The target is an HTH-like (helix-turn-helix-like) domain-containing protein from Alphaproteobacteria, and the sequence used may be just one domain of it. The binder is an antibody Fv, with each chain numbered sequentially.

Target sequence: MAFEALVLGLRELHSEAPKGEKVTAIHLFGIRYSAELSTFTMSDLSKIAENAGLSPKYGTEIRKMVRLSRYVEEKIK

Starting heavy and light chains: VH: QVQLKQSGAELMKPGASVKISCKATGYTSIGDVIEWVKQRPGHGLEWIGEILLVISDGNYNEKFKGKATLTADTSSNTAYMQLSSLTSEDSAVYYCARGYVDEDDPDKLIDMAFWGQGTSVTVSS VL: DIQLTQSPASLSASVGETVTITCRASGNIMDMLAWYQQKQGKSPQLLVYNANKLLDGVPSRFSGSGSGTQYSLKINSLQPEDFGNYYCQHDFSDPWTFGGGTKLELK

Predicted starting complex, target first:
């Protein structure tokens, strides 16, 4: 999946999330796209967040969820 | 209120292993991570690695692979660091630290907001 | 690995003076830089995160600035409790690294 598609997916999930679930939406993004995201460096994850209009610090939350995805999966897509 | 309480000081012999604990209270997030940091006089602060508490999954500074092993007991919210094959270079104060995430404020995403009191490890010769 | 070069290594100043400590990164760290204060025998304490965000409860005389590879911590009107060691740290990429530290001493 291309970098730009991941940026759009993140922006969409975050913008659609209700208040109180904005970081939850970032976590969901990391789990949903974990296969594609697992090939990116930490700096690329930060750039995905920045290009989605978010703090680049969300890259660390994305990486935590990519690690978690080895043990869990989305129940509802 | 997040608090981190570390186990007490250790006096160890060369070649032994030691296991340091860090008990977290106020655990509230699936993404919660405990960071481990080494401090020796003359060598500054070194990041050892981190443990994702919910699945006991560690990510290591390459420098510390083979030296440090990070684990967690999810039921007690306790992270552990084991140091193996101790030498005098392992004599240090070891800190655990925890982040903070505000669900709706992207600027309040902090990786090492709260620190434990430190655990002194002394390896005798 | 991103290396952080902190300067000066030590600094002498009087109460009431304004001081600036710098931290240079070997590559762009996208403002993912923190500043810590450490007193003798104590844990590091976070002052500034994300280059310029002051942690709640930290006195407003502390401020962080910079971008890209160049960052600074400024302490206005030094107080007696401000003397100690200061470290910058990045969390941009693995491994996370710290600057070598700055010892701030009473002149």
């Amino acid at each position: 999946m291309a970098f730009e598609a991941l940026v759009l997916g993140l922006r969409e999930l975050h913008s659609e999330a209700p208040k109180g679930e904005k970081v939850t939406a970032i976590h969901l993004f990391g789990i949903r796209y974990s296969a594609e995201l697992s090939t990116f460096t930490m700096s690329d994850l930060s750039k995905i967040a920045e290009n989605a209009g978010l703090s680049p610090k969300y890259g660390t939350e994305i990486r935590k969820m990519v690690r978690l995805s080895r043990y869990v999966e989305e129940k509802i897509k | 209120q997040v608090q981190l309480k570390q186990s007490g000081a250790e006096l160890m012999k060369p070649g032994a292993s030691v296991k340091i604990s860090c008990k977290a209270t106020g655990y509230t997030s699936i993404g919660d991570v405990i960071e481990w940091v080494k401090q020796r006089p003359g060598h500054g602060l070194e990041w050892i690695g981190e443990i994702l508490l919910v699945i006991s999954d560690g990510n290591y500074n390459e420098k510390f692979k083979g030296k440090a092993t990070l684990t967690a007991d999810t039921s007690s919210n306790t992270a552990y660091m084991q140091l193996s094959s101790l030498t005098s270079e392992d004599s240090a104060v070891y800190y655990c630290a925890r982040g903070y995430v505000d669900e709706d404020d992207p600027d309040k995403l902090i990786d090492m907001a709260f620190w434990g009191q430190g655990t002194s490890v002394t390896v005798s010769s | 690995d991103i290396q952080l070069t902190q300067s000066p290594a030590s600094l002498s100043a009087s109460v009431g003076e304004t001081v600036t400590i710098t931290c240079r990164a070997s590559g762009n760290i996208m403002d993912m830089l923190a500043w810590y204060q450490q007193k003798q025998g104590k844990s590091p304490q976070l002052l500034v995160y994300n280059a310029n965000k002051l942690l709640d409860g930290v006195p407003s005389r502390f401020s962080g600035s910079g971008s890209g590879t160049q960052y600074s911590l400024k302490i206005n009107s030094l107080q007696p409790e401000d003397f100690g060691n200061y470290y910058c740290q990045h969390d941009f990429s693995d491994p996370w690294t710290f600057g070598g530290g700055t010892k701030l001493e009473l002149k």

The site is mostly helical and rich in basic side chains. It takes in the target's loop and helix around Lys19 to Thr24, a patch near Ser43, and the stretch from Ser55 to Tyr71. All structures and outcomes here, whether gains, losses or ties, are computational predictions rather than measurements.

## Candidate 1: light 32

The light substitution p.Met32Ser shortens a CDR-L1 residue that rests against target Pro56 and Lys57. The calculation disfavors it, and the parent sequence stays. Serine reaches Lys57 but not Pro56, probably because it is too small to cover this surface.

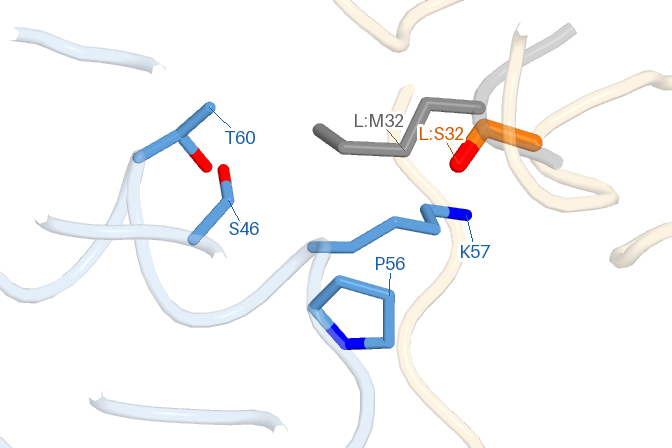
Light p.Met32Ser near target Pro56 and Lys57, with the old side chain gray, the new one orange and target residues blue. Each close-up shows one of several predicted models, with close polar atoms joined by dashes; the text counts only contacts that most of the models share.

## Candidate 2: heavy 105

Heavy p.Asp105Asn removes a charge from a CDR-H3 residue that only grazes target Tyr58. The result is neutral, so the substitution is not kept. Asparagine makes no lasting contact, suggesting that this position contributes little.

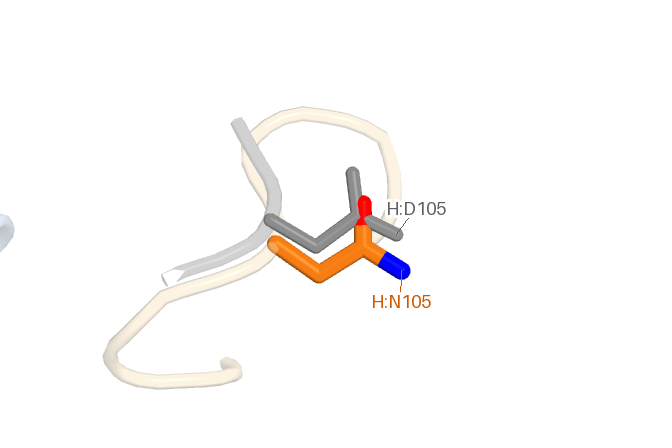
Heavy p.Asp105Asn, with no target residue close enough to draw.

## Candidate 3: heavy 106

Heavy p.Pro106Ile replaces a proline lying against target Tyr58. The calculation has no preference, and proline remains. Isoleucine preserves the contact and adds a backbone hydrogen bond to Tyr58. Either nonpolar side chain apparently serves beside this ring.

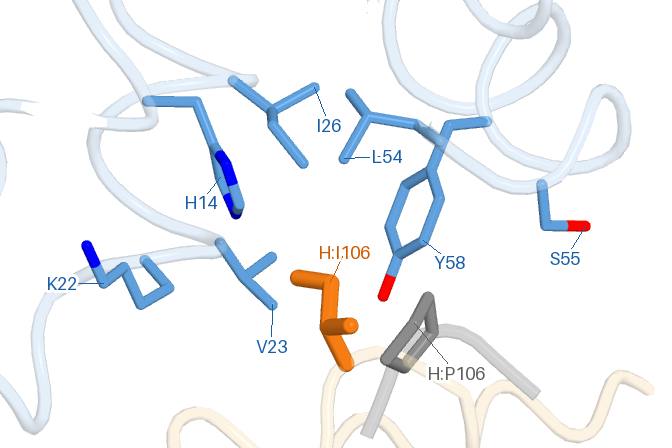
Heavy p.Pro106Ile, with target residues including Val23, Leu54 and Tyr58.

## Candidate 4: heavy 57 and light 94

Heavy p.Asp57Pro is paired with light p.Asp94Val. The heavy aspartate forms salt bridges with target Arg67 and Arg70 and a backbone hydrogen bond to Arg67, while the light aspartate pairs with target Arg63.

This candidate is strongly disfavored and is discarded. No reliable binding arrangement emerges, so new contacts cannot be described. Removing acids that face arginines could be responsible, as could proline's restriction of the backbone, but the substitutions cannot be judged separately.

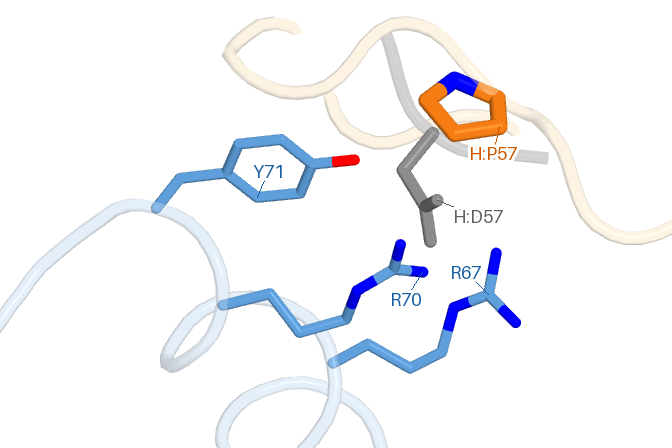
Heavy p.Asp57Pro beside target Arg67, Arg70 and Tyr71.

## Candidate 5: heavy 58

Heavy p.Gly58Arg adds a long, positive side chain where glycine just brushes target Arg67. The calculation strongly disfavors the change, leaving the parent sequence in place. The Fv cannot be positioned with confidence, so any explanation is tentative: arginine may repel Arg67, or CDR-H2 may need glycine's small size and flexibility.

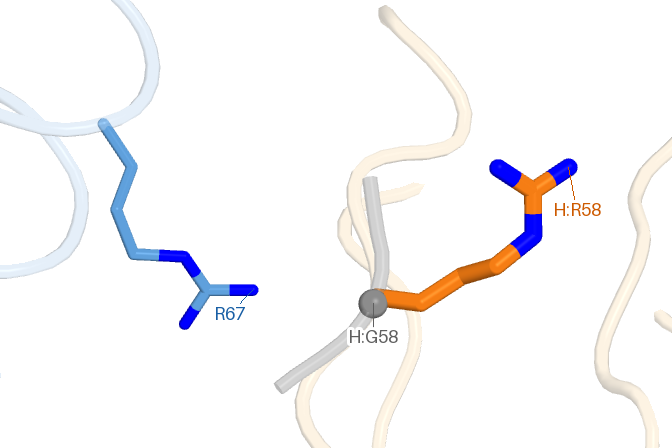
Heavy p.Gly58Arg near target Arg67.

## Candidate 6: heavy 109

Heavy p.Leu109Lys alters a residue nestled against target Lys57, Tyr58 and Glu61. It is neither favored nor disfavored, and leucine is retained. Lysine keeps those contacts and adds a salt bridge to Glu61, a hydrogen bond to Thr60 and a backbone hydrogen bond to Lys57. It also approaches target Lys64, whose like charge may cancel the benefit.

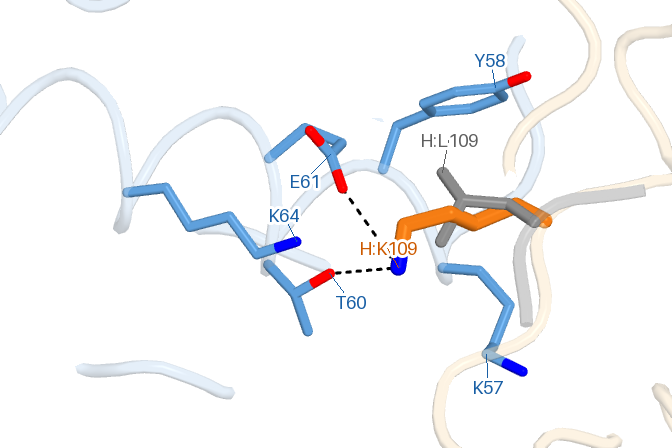
Heavy p.Leu109Lys among target Lys57, Tyr58, Thr60, Glu61 and Lys64.

## Candidate 7: heavy 57 and light 30

Heavy p.Asp57Glu lengthens the acid facing target Arg67 and Arg70. Alongside it, light p.Met30Tyr replaces a methionine touching target Lys47, Glu50 and Pro56.

The pair is disfavored and set aside. Glutamate keeps the salt bridge to Arg70 but loses hold of Arg67. Tyrosine still meets Pro56 and hydrogen-bonds to Ser43, but leaves Lys47 and Glu50. Either rearrangement could account for the result.

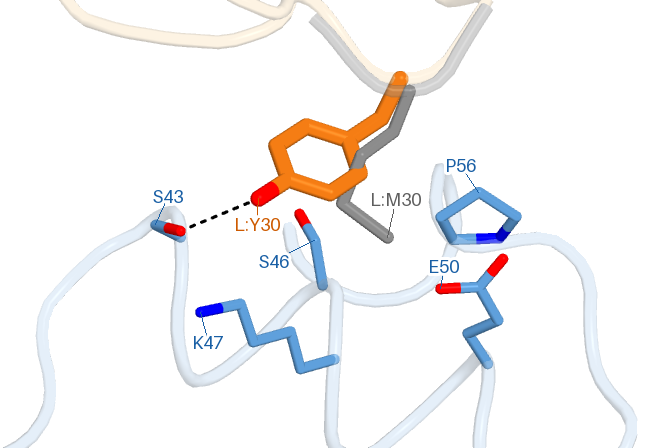
Light p.Met30Tyr with target Ser43, Ser46, Lys47, Glu50 and Pro56.

## Candidate 8: heavy 104 and light 92

Here heavy p.Asp104Tyr accompanies light p.Phe92Gln. The aspartate touches target Lys19 and hydrogen-bonds to the backbone of Gly20, and the phenylalanine sits against target Ser43.

The calculation disfavors the combination, so neither is adopted. Tyrosine lies against Lys19 and Gly20 without the hydrogen bond, while glutamine only skims Met42, Ser43 and Ser46. The cost may come from the missing bond, the looser packing or both.

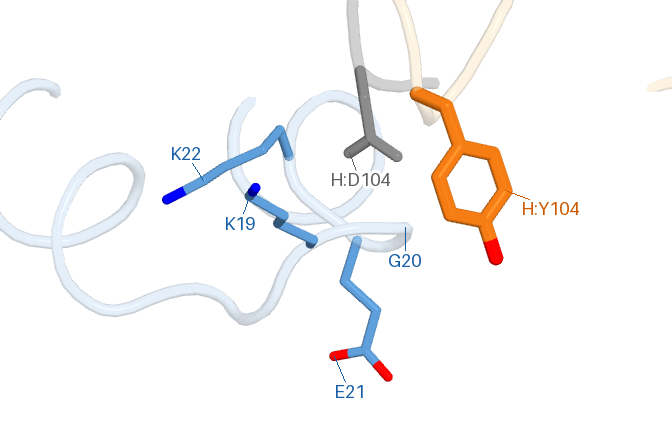
Heavy p.Asp104Tyr beside target Lys19, Gly20, Glu21 and Lys22.

## Candidate 9: heavy 102

Heavy p.Asp102Tyr puts an aromatic ring at a position in marginal contact with target Val23. The calculation is indifferent, and the parent sequence stands. Tyrosine is just as peripheral, so its extra surface probably has little to engage.

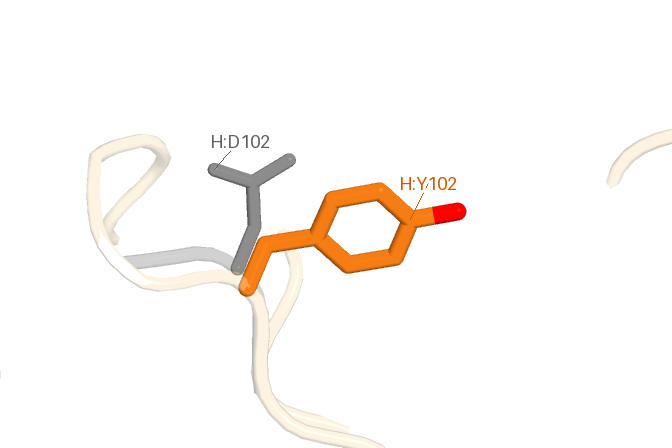
Heavy p.Asp102Tyr, with no target residue within drawing range.

## Candidate 10: heavy 103 and light 94

Heavy p.Glu103Gly is combined with light p.Asp94Glu, at the acid paired with target Arg63. Heavy Glu103 lies along target Gly20, Glu21 and Val23, hydrogen-bonding to the backbone of Lys22, Val23 and Thr24 and to the Thr24 side chain.

The candidate is disfavored and goes no further. Light Glu94 preserves the salt bridge, whereas heavy Gly103 retains only a backbone-to-backbone bond with Val23. Carboxylates suit the exposed amide groups at the start of a helix, so losing this one is the likelier cause, although it is not tested alone.

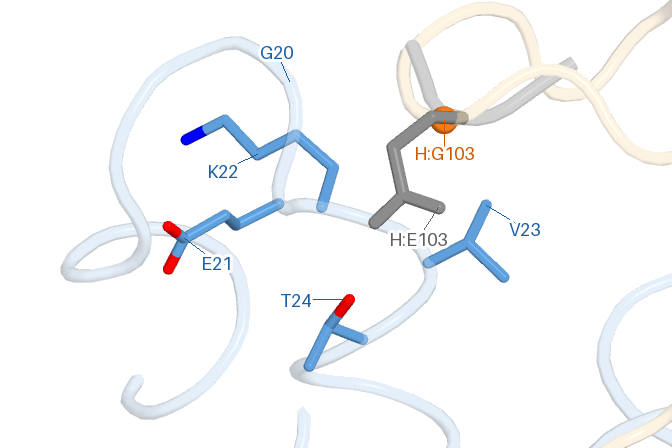
Heavy p.Glu103Gly against target residues Gly20 to Thr24.

## Candidate 11: light 94

Light p.Asp94Asn swaps the acid that pairs with target Arg63 for an amide of similar size. The calculation disfavors it, and aspartate stays. Asparagine has no persistent target contact. Since glutamate could maintain the salt bridge, that interaction appears to depend more on charge than on length.

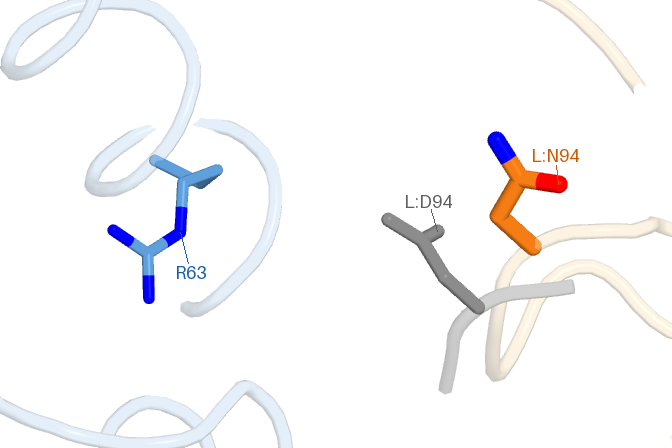
Light p.Asp94Asn near target Arg63.

## Candidate 12: heavy 57

Heavy p.Asp57Trp brings a large ring to the position bridging target Arg67 and Arg70. This substitution is disfavored and is not carried forward. Tryptophan leans on Arg67, but the salt bridges and backbone hydrogen bond disappear, and heavy Leu52 loses contact with Arg67. Together with the proline and glutamate candidates, this suggests that a short acid fits best here.

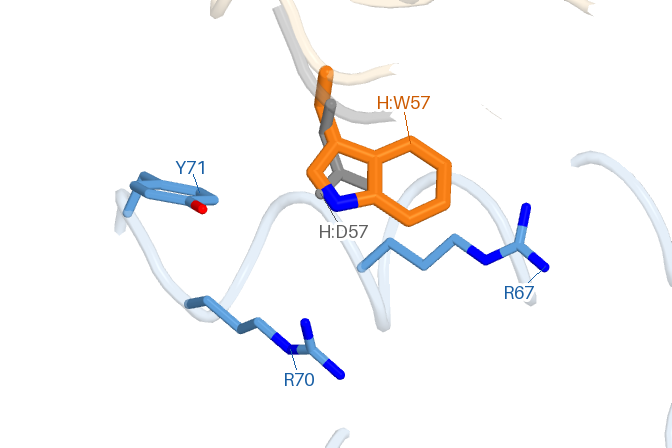
Heavy p.Asp57Trp beside target Arg67, Arg70 and Tyr71.

## Candidate 13: heavy 30

Heavy p.Ile30Arg replaces a CDR-H1 residue in hydrophobic contact with target Leu68. The calculation favors the parent sequence, which is kept. Arginine finds no stable partner, and neighboring heavy Gly31 loses its backbone hydrogen bond to target Lys64. A positive side chain is probably ill suited to a nonpolar patch bordered by lysine.

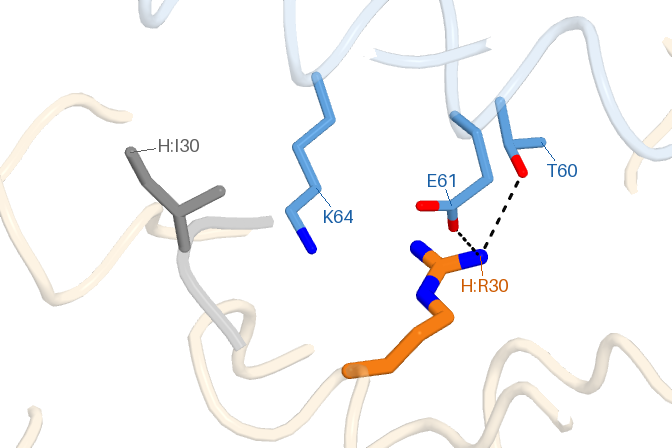
Heavy p.Ile30Arg with target Thr60, Glu61 and Lys64, the old binder superimposed on the new pose.

## Candidate 14: heavy 111 and light 32

Heavy p.Asp111Glu extends an acid that forms a salt bridge with target Lys57, and light p.Met32Phe changes the residue covering target Pro56 and Lys57.

The pair is favored by the calculation and becomes the parent sequence. Phenylalanine keeps the Pro56 and Lys57 contacts, while glutamate gives up the salt bridge and nears the like-charged target Glu61. These contacts do not readily explain the gain. A broad ring may cover the patch better, consistent with the serine result, but neither substitution can be credited alone.

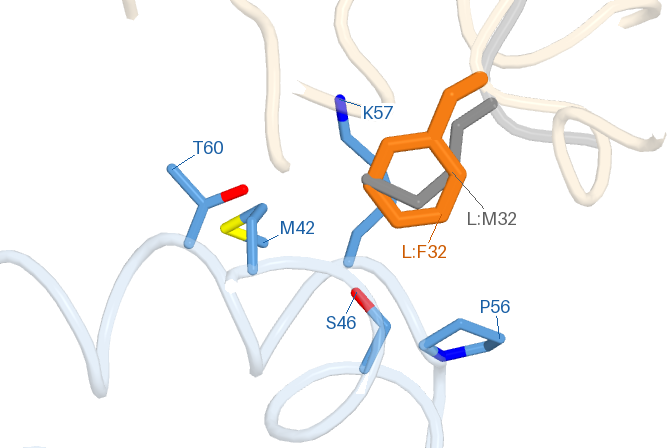
Light p.Met32Phe with target Met42, Ser46, Pro56, Lys57 and Thr60.

## Candidate 15: heavy 52

In this new parent sequence, heavy p.Leu52Phe enlarges a CDR-H2 residue resting on target Arg67 and Leu68. The calculation favors it, and it is retained. Phenylalanine also reaches Lys64, plausibly covering more of the helix, since the stems of lysine and arginine offer nonpolar surface. Heavy Asn59 now touches Arg67, and heavy Asp57 trades its Arg67 salt bridge for contact with Tyr71.

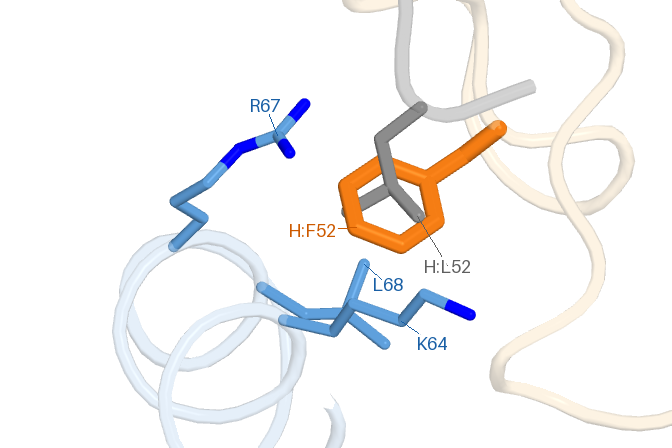
Heavy p.Leu52Phe against target Lys64, Arg67 and Leu68.

## The resulting design

The best design carries heavy p.Leu52Phe, heavy p.Asp111Glu and light p.Met32Phe. The calculation strongly favors it over the starting Fv, although the predicted interface is only moderately confident.

Final heavy and light chains: VH: QVQLKQSGAELMKPGASVKISCKATGYTSIGDVIEWVKQRPGHGLEWIGEIFLVISDGNYNEKFKGKATLTADTSSNTAYMQLSSLTSEDSAVYYCARGYVDEDDPDKLIEMAFWGQGTSVTVSS VL: DIQLTQSPASLSASVGETVTITCRASGNIMDFLAWYQQKQGKSPQLLVYNANKLLDGVPSRFSGSGSGTQYSLKINSLQPEDFGNYYCQHDFSDPWTFGGGTKLELK

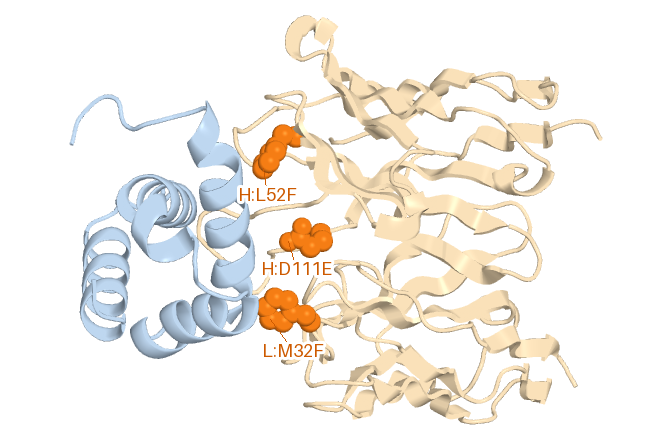
The final complex, with the target pale blue, the binder pale orange and the substituted side chains as orange spheres.

## What the predictions favor

The predictions favor nonpolar cover on the target's helices: phenylalanine at heavy 52 across Lys64, Arg67 and Leu68, and isoleucine at heavy 30 against Met65 and Leu68. They also support a bulky hydrophobic residue at light 32, where phenylalanine finally spans target Met42, Pro56 and Lys57.

Acids supply the polar anchors. Heavy Glu103 and Asp104 hydrogen-bond to the target backbone between Gly20 and Thr24. In the final model, heavy Glu50 pairs with target Arg67, light Asp91 with Lys57, and heavy Glu111 with Lys64 despite nearby Glu61. Aspartate is also worth keeping at heavy 57 and light 94, though their original salt bridges are absent from that model and heavy Asp57 instead hydrogen-bonds to target Tyr71.

Heavy 102, 105, 106 and 109 tolerate the substitutions tried, without benefit. The predictions argue against arginine at heavy 30 or 58, a small polar residue at light 32, and trading the anchoring acids for uncharged side chains.